The starting design is a 70-residue minibinder that lays two helices against a largely helical patch of a DUF47 family protein from Ignisphaera aggregans.

Target: MSVKAKLLLSLALLRELHNKVEYYKSVVQRNIYVYKEYKEHSNNYDKAKAIEKEVISLENIYKQLNNIDVFLEYVILRLETLITANNIVLSIAIVRDIVKILKGSISRNIPILMTLIDKLDEISRVLIAETQNVAEFKNVVGSASLEAKKIIDEAKRVAGVY

Starting design: MDKEKVELVEELSDKAEDIYDELGPDANYFLFKEAIKIINDKELLEAYLEAVSDYFEEYYDELKELIDKV

Folding the sequences together gives this model.
């Protein structure tokens, strides 16, 4: 696949990941509701206490999913804009940095999404290797990496992810 | 005229089965929607849609409508 085709596929996989994150958020939210109902109708103190502990765990998972969801919304929009503007080097740098964040965040919290992240990681590594084969772009890659870092840092701030 | 766009469509069409087998039908659907923004050529997108239609049955009418707006 060409570089542009790989960038489009990366964007498509990010949209699929975003869709799955939103679905998983709704599942977790439903489970929180169900467990809160069980707690309200429990006549056993020890059982109610165990349910409350599970609710707190689920609420923490939901908060982390929401942070990832907002992060994805922001970076998808930024990446789409750059691909449409044909800014290939910055697009590659942003895909690399997105994958780094997702591997860190999702490997800790939500392993079920790892298949998509592994595919994104594979595409990212190939894109970087193809760019490194063009030596005249070495300084351009360095400048793009700094700009990508700024974009990713803003996305993390908006999402509450560091 | 736009050789780069034709090559992109041919490449994406040729990979559609592999993408379906590895990632499922949603990946081809999202990929098509992103390609519309880059290709921006109604006739070329119609050819792309027909070439990959076996890989997303339930999205065909939606994508056809999107192409008509190009």
């Amino acid at each position: 696949m060409s570089v542009k085709a790989k960038l489009l596929l990366s964007l498509a996989l990010l949209r699929e990941l975003h869709n799955k994150v939103e679905y998983y958020k709704s599942v977790v939210q439903r489970n929180i509701y169900v467990y809160k109902e069980y707690k309200e109708h429990s006549n056993n103190y020890d059982k109610a206490k165990a349910i409350e502990k599970e609710v707190i765990s689920l609420e923490n998972i939901y908060k982390q999913l929401n942070n990832i969801d907002v992060f994805l919304e922001y970076v998808i929009l930024r990446l789409e804009t750059l691909i449409t503007a044909n800014n290939i080097v910055l697009s590659i740098a942003i895909v690399r940095d997105i994958v780094k964040i997702l591997k860190g965040s999702i490997s800790r919290n939500i392993p079920i999404l790892m298949t998509l992240i592994d595919k994104l990681d594979e595409i990212s590594r190939v894109l970087i290797a193809e760019t490194q084969n063009v030596a005249e772009f070495k300084n351009v890659v360095g400048s793009a990496s700094l700009e990508a870092k700024k974009i990713i840092d803003e996305a993390k701030r908006v999402a509450g992810v560091y | 005229m736009d050789k780069e766009k034709v090559e992109l469509v041919e490449e994406l069409s040729d990979k559609a089965e592999d993408i379906y087998d590895e990632l499922g039908p949603d990946a081809n659907y999202f990929l098509f929607k992103e390609a519309i923004k880059i290709i921006n050529d109604k006739e070329l997108l119609e050819a792309y849609l027909e070439a990959v239609s076996d890989y997303f049955e339930e999205y065909y009418d939606e994508l056809k409508e999107l192409i008509d707006k190009v």

The binder's first helix runs from Leu8 and Glu11, near the target's N-terminus, to Glu22 and Leu23, beside target Lys119. From the second, Phe30 and Leu31 rest on the target's N-terminal helix, while Glu34 and Lys37 form salt bridges with target Arg15 and Glu80, respectively. All structures and binding effects here are computed predictions, not experimental findings.

Each round mutates the parent, the best design so far. Looking at p.Lys33Leu in round one, the predicted binding verdict is strongly favorable. Neither side chain at this second-helix position steadily touches the target. The binder's Leu31 picks up target Ala12 while contacts with target Met1 and Thr84 slip, which hardly explains the gain. Leu33 joins the parent.

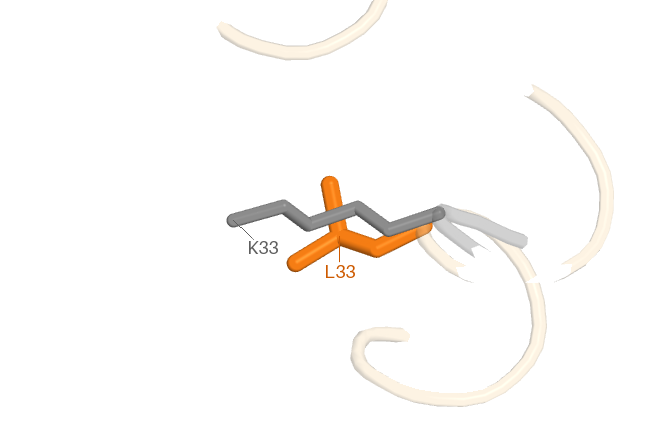
The binder's p.Lys33Leu, with no target residue near enough to draw; close-ups show old side chains in gray, new in orange and target residues in blue. Here and below, any dashes link polar atoms that lie close in one sampled model; the text counts only contacts that most of the models share.

Bottom line on p.Phe30Glu: poorer predicted binding. The ring lies across target Ala12, Arg15, Glu16 and Asn19. Glutamate hydrogen-bonds to Asn19 but packs only against Ala12, and one polar bond probably cannot replace that broad cover.

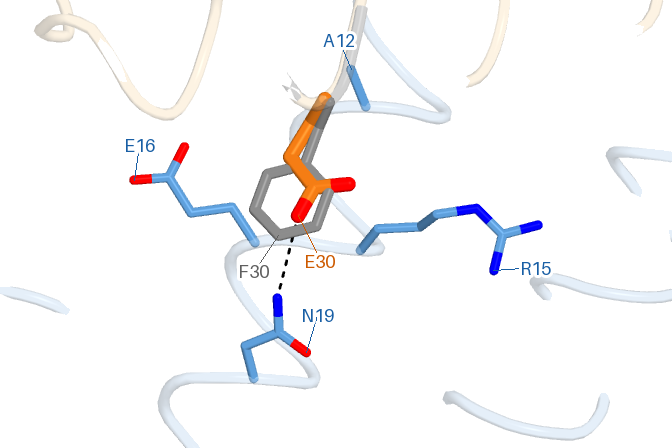
p.Phe30Glu with target Ala12, Arg15, Glu16 and Asn19.

Predicted affinity following p.Leu12Lys + p.Lys15Arg + p.Leu23Met turns out far lower. In the parent, these first-helix residues respectively graze target Met1 and Ala5, rest on Met1, and pack against Leu13 and Lys119. The variant finds no reliable placement, and no single mutation can be blamed.

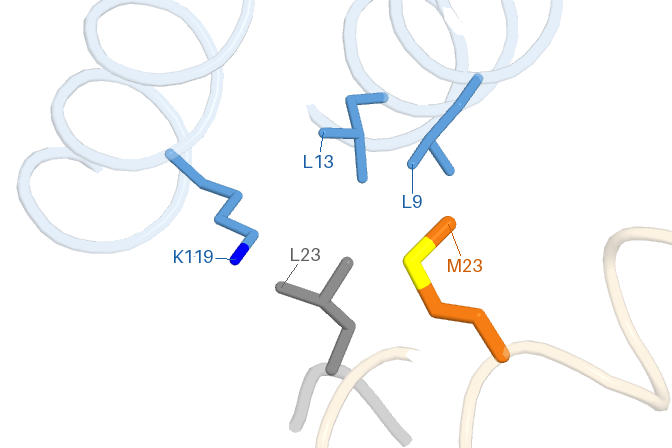
p.Leu23Met overlaid on the parent's pose, with target Leu9, Leu13 and Lys119.

Bearing p.Leu8Asp + p.Glu22Tyr, the binder is expected to bind much less strongly. Its position on the target becomes uncertain. A charge replaces the leucine that sits against target Ala5 and Leu8, and tyrosine cannot keep the salt bridge to target Lys119. Either could be costly.

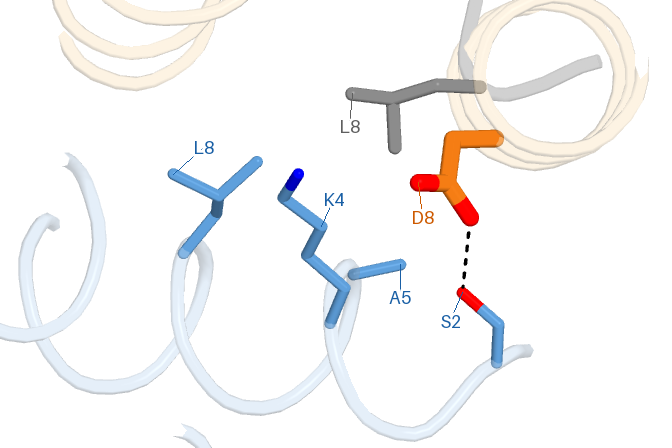
p.Leu8Asp with target Ser2, Lys4, Ala5 and Leu8.

When p.Leu8Asp + p.Ile19Val is modeled, the complex is greatly destabilized. Again no dependable arrangement emerges. The binder's Ile19 only brushes target Leu9, so suspicion falls on the recurring aspartate, a poor match for a nonpolar surface.

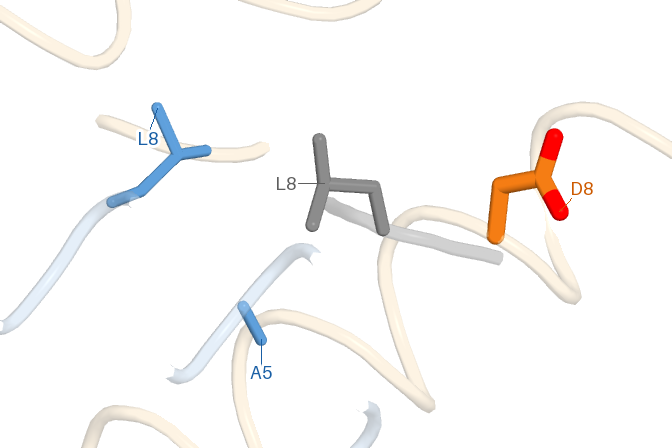
p.Leu8Asp overlaid on the parent's pose, with target Ala5 and Leu8.

Looking at p.Ile38Tyr, the computed binding verdict is strongly unfavorable. The parent's isoleucine, on the second helix, leans on target Leu8, whereas the variant has no convincing docked position. The larger, polar-tipped ring may simply not fit.

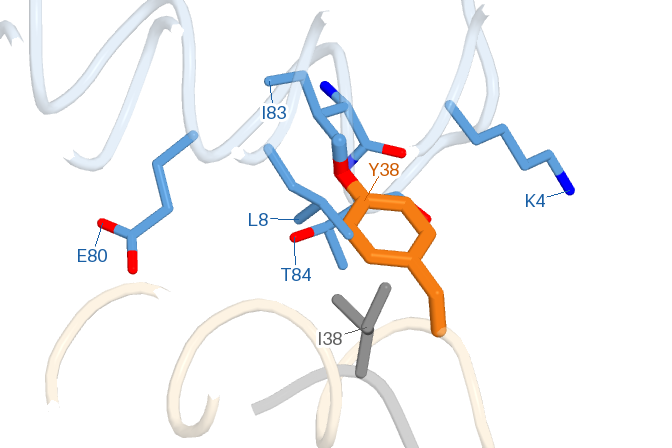
p.Ile38Tyr with target Lys4, Leu8, Glu80, Ile83 and Thr84.

Bottom line on p.Leu8Glu + p.Leu12Ala + p.Lys15Pro: much poorer predicted binding. All three sites face the start of the target chain, and the variant cannot be placed with confidence. Another acid at binder position 8 and a helix-breaking proline are both plausible causes.

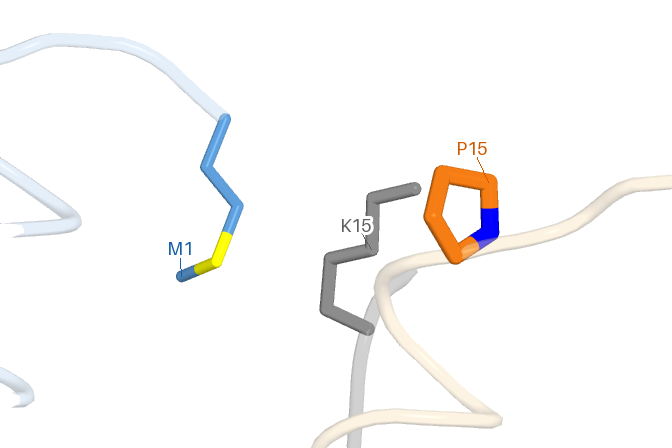
p.Lys15Pro overlaid on the parent's pose, with target Met1.

Modeled affinity following p.Glu17Lys + p.Asn28Ala turns out far lower. Neither position, one on each helix, holds a steady target contact before or after. Yet the binder's Leu8 leaves target Ala5 and Leu8, and its Leu23 leaves target Leu13. New contacts with target Met1 and Leu9 apparently do not compensate for what looks like an indirect shift.

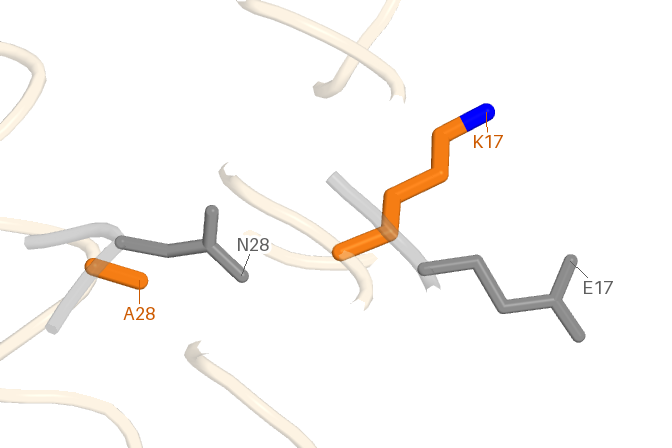
p.Glu17Lys + p.Asn28Ala, with no target residue near enough to draw.

Bearing p.Leu31Asn, the binder is predicted to bind far more weakly. The leucine nestles among target Leu8, Leu9 and Ala12, and with asparagine there is no trustworthy pose. A polar amide likely gives up water here without finding hydrogen-bond partners in return.

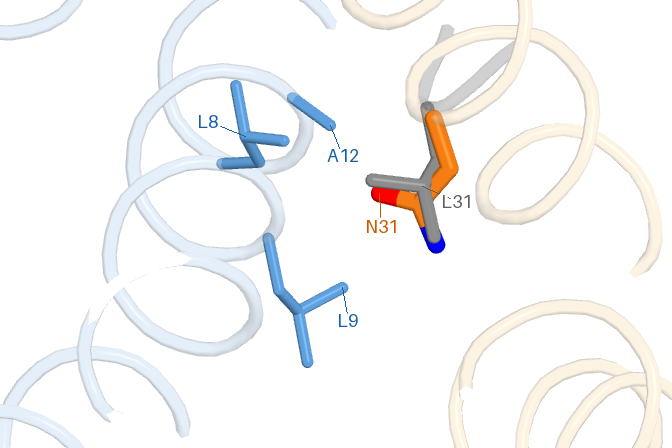
p.Leu31Asn overlaid on the parent's pose, with target Leu8, Leu9 and Ala12.

When p.Ser13Ile + p.Ile38Val is modeled, the complex is stabilized. Binder position 13 stays clear of the target, and the smaller valine still reaches target Leu8. The binder's Ile19 now packs on target Leu9 and its Glu22 on target Lys119, though Glu22 also nears the like-charged target Glu122. A snugger first helix may explain the gain, which belongs to the pair, and both mutations enter the parent.

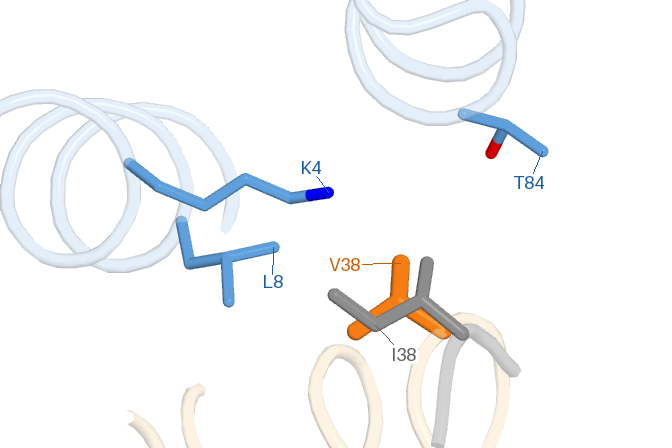
p.Ile38Val with target Lys4, Leu8 and Thr84.

Looking at p.Phe30Glu on this new parent, the predicted verdict is strongly unfavorable. Glutamate again trades the ring's wide footprint for contact with target Ala12 and a hydrogen bond to target Asn19. The newly gained first-helix packing also disappears, perhaps explaining the steeper cost.

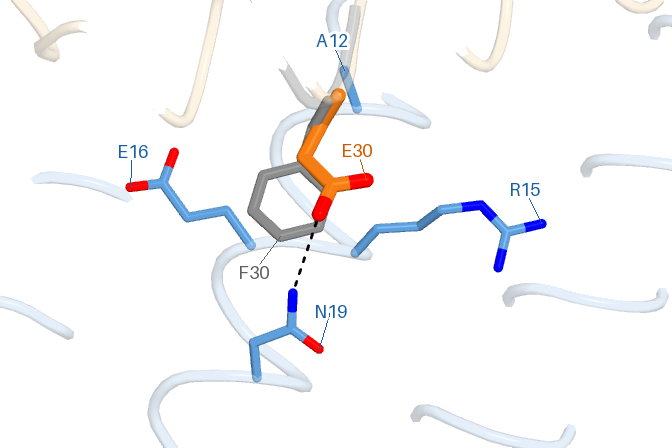
p.Phe30Glu with target Ala12, Arg15, Glu16 and Asn19.

Bottom line on p.Lys37Pro: poorer computed binding. Proline ends the like-charge encounter with target Arg15 but loses the salt bridge to target Glu80, only skimming that residue and target Thr84. It may also distort the helix. The bridge from binder Glu22 to target Lys119 goes too, despite added contacts with target Met1 and Leu9.

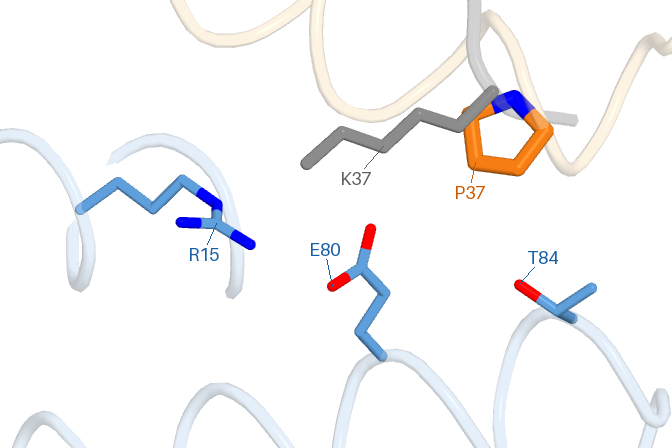
p.Lys37Pro with target Arg15, Glu80 and Thr84.

Predicted affinity following p.Leu8Phe + p.Glu22Leu + p.Leu23Phe turns out far lower. The binder's Phe8 adds target Lys4, while Phe23 swaps target Leu13 for Leu9 and Ile123 and makes a backbone hydrogen bond with target Lys119. But Leu22 cannot form the salt bridge, and the binder's Ile19 and Leu31 lose target Leu9. The bulky rings may gain contacts at their neighbors' expense.

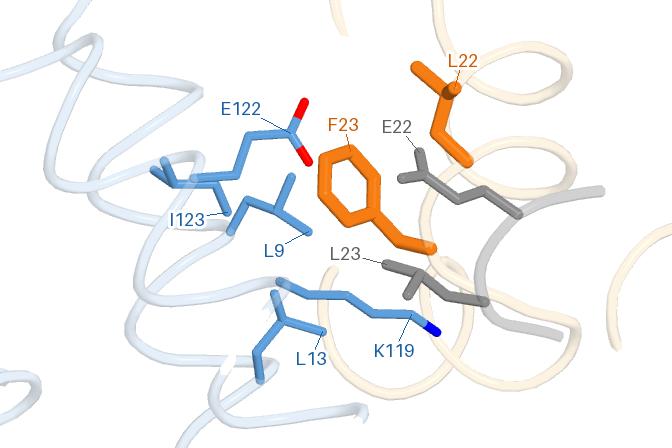
p.Leu23Phe and p.Glu22Leu with target Leu9, Leu13, Lys119, Glu122 and Ile123.

Bearing p.Asp14Glu, the binder is expected to bind less strongly. This first-helix acid grows by one carbon and has no lasting target contact in either form, so the contacts leave the drop unexplained.

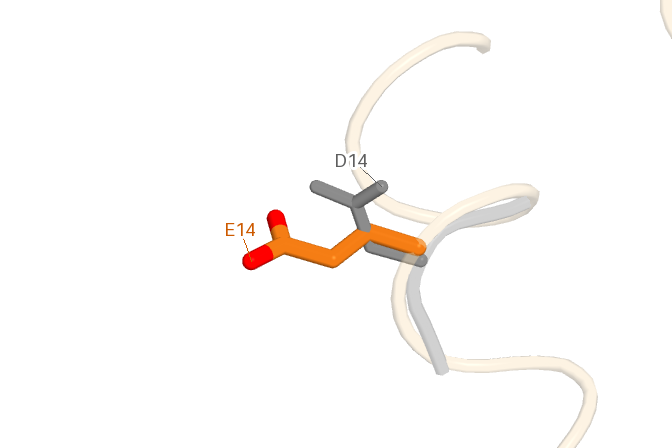
p.Asp14Glu, with no target residue near enough to draw.

When p.Lys37Tyr is modeled, the complex is destabilized. Tyrosine packs against target Glu80 but cannot pair with its charge, and the binder loses some packing on target Leu9 and Ala12. As with proline, the missing salt bridge seems to outweigh any relief from repulsion by target Arg15.

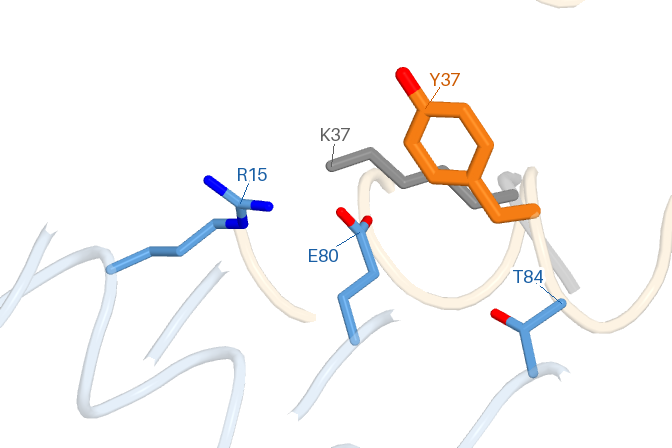
p.Lys37Tyr with target Arg15, Glu80 and Thr84.

Looking at p.Leu12Ile + p.Lys37Tyr, the predicted verdict is strongly unfavorable. No credible pose remains. Tyrosine alone cost less, so the isoleucine appears to add harm in this pairing, although the original leucine only grazes target Met1 and Ala5.

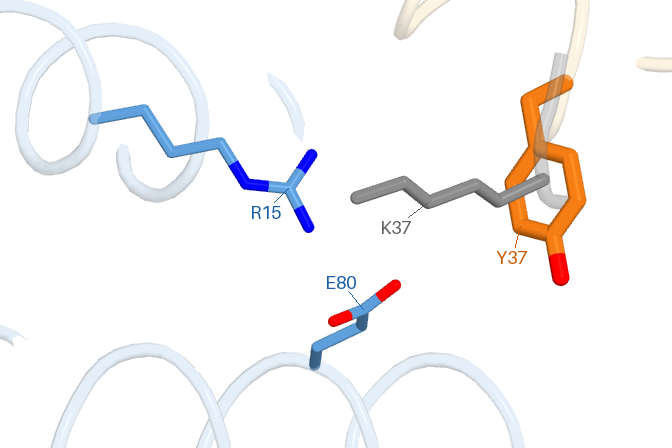
p.Lys37Tyr with target Arg15 and Glu80.

Bottom line on p.Phe30Gln: poorer modeled binding. Glutamine keeps only target Ala12, giving up Arg15, Glu16 and Asn19. Since a neutral side chain also loses, glutamate's charge is probably not the whole story, and the ring's flat surface is the likelier asset.

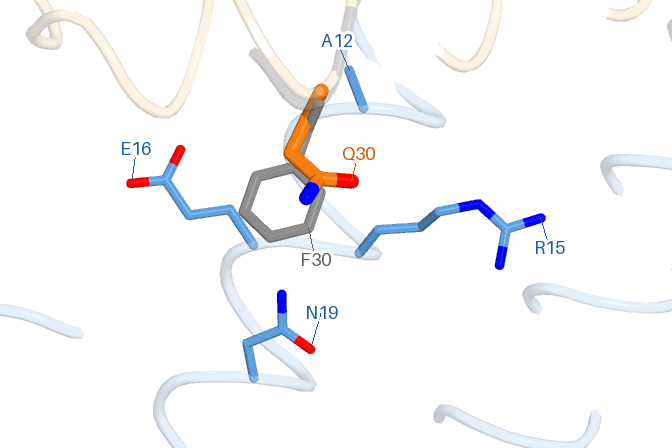
p.Phe30Gln with target Ala12, Arg15, Glu16 and Asn19.

Computed affinity following p.Lys15Val + p.Ala27Val + p.Glu34Ala turns out higher. The binder's Val15 keeps target Met1, and Val27 packs against target Leu13 and Glu16, which alanine only brushed. Ala34 retains just target Leu11, shedding both the salt bridge to target Arg15 and the repulsion from target Glu80. The binder's Leu8 adds target Lys4, while its Ile19 and Glu22 lose their added packing. Better filling and less charge conflict may help, but the mutations share the credit, and all three are kept.

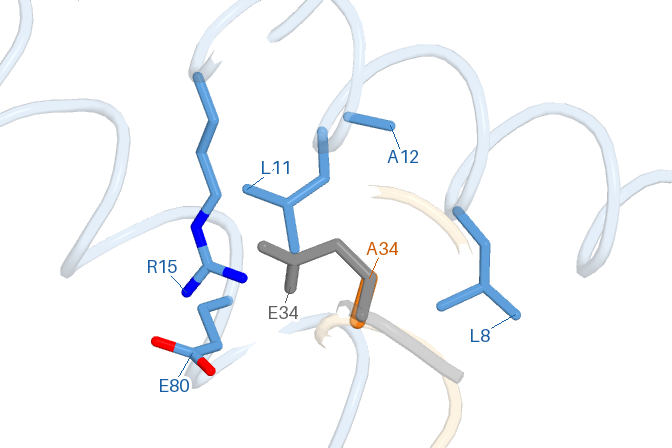
p.Glu34Ala with target Leu8, Leu11, Ala12, Arg15 and Glu80.

That makes the best design overall, with a confidently modeled interface and predicted binding far better than the start. It carries p.Ser13Ile + p.Lys15Val + p.Ala27Val + p.Lys33Leu + p.Glu34Ala + p.Ile38Val.

Final design: MDKEKVELVEELIDVAEDIYDELGPDVNYFLFLAAIKVINDKELLEAYLEAVSDYFEEYYDELKELIDKV

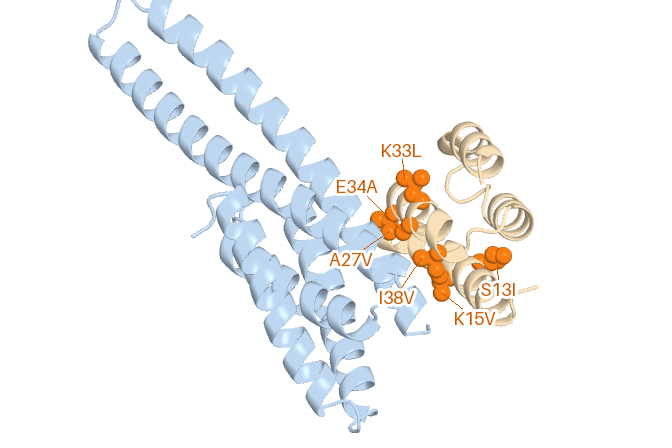
The whole final complex, with the target pale blue, the binder pale orange and side chains changed from the start as orange spheres.

For this target, the predictions favor nonpolar cover along its N-terminal helix. On the binder, that means leucines at 8, 23 and 31 facing target Ala5, Leu8, Leu9 and Leu13, and phenylalanine at 30 spanning target Ala12 to Asn19. Single mutations support positions 30 and 31, while the case for 8 and 23 rests on combinations. Compact nonpolar residues at 15, 27, 34 and 38 fit around them, also selected only in groups.

At the edges, the best design keeps Glu11 hydrogen-bonded to target Ser2 and Glu22 paired with target Lys119. Lysine at 37 outperforms both replacements tried, although its bridge to target Glu80 no longer shows among the final contacts. The predictions argue against acids at 8, polar replacements at 30 or 31, tyrosine at 38 and prolines in the contacting helices, and they warn that even positions away from the target can change the result.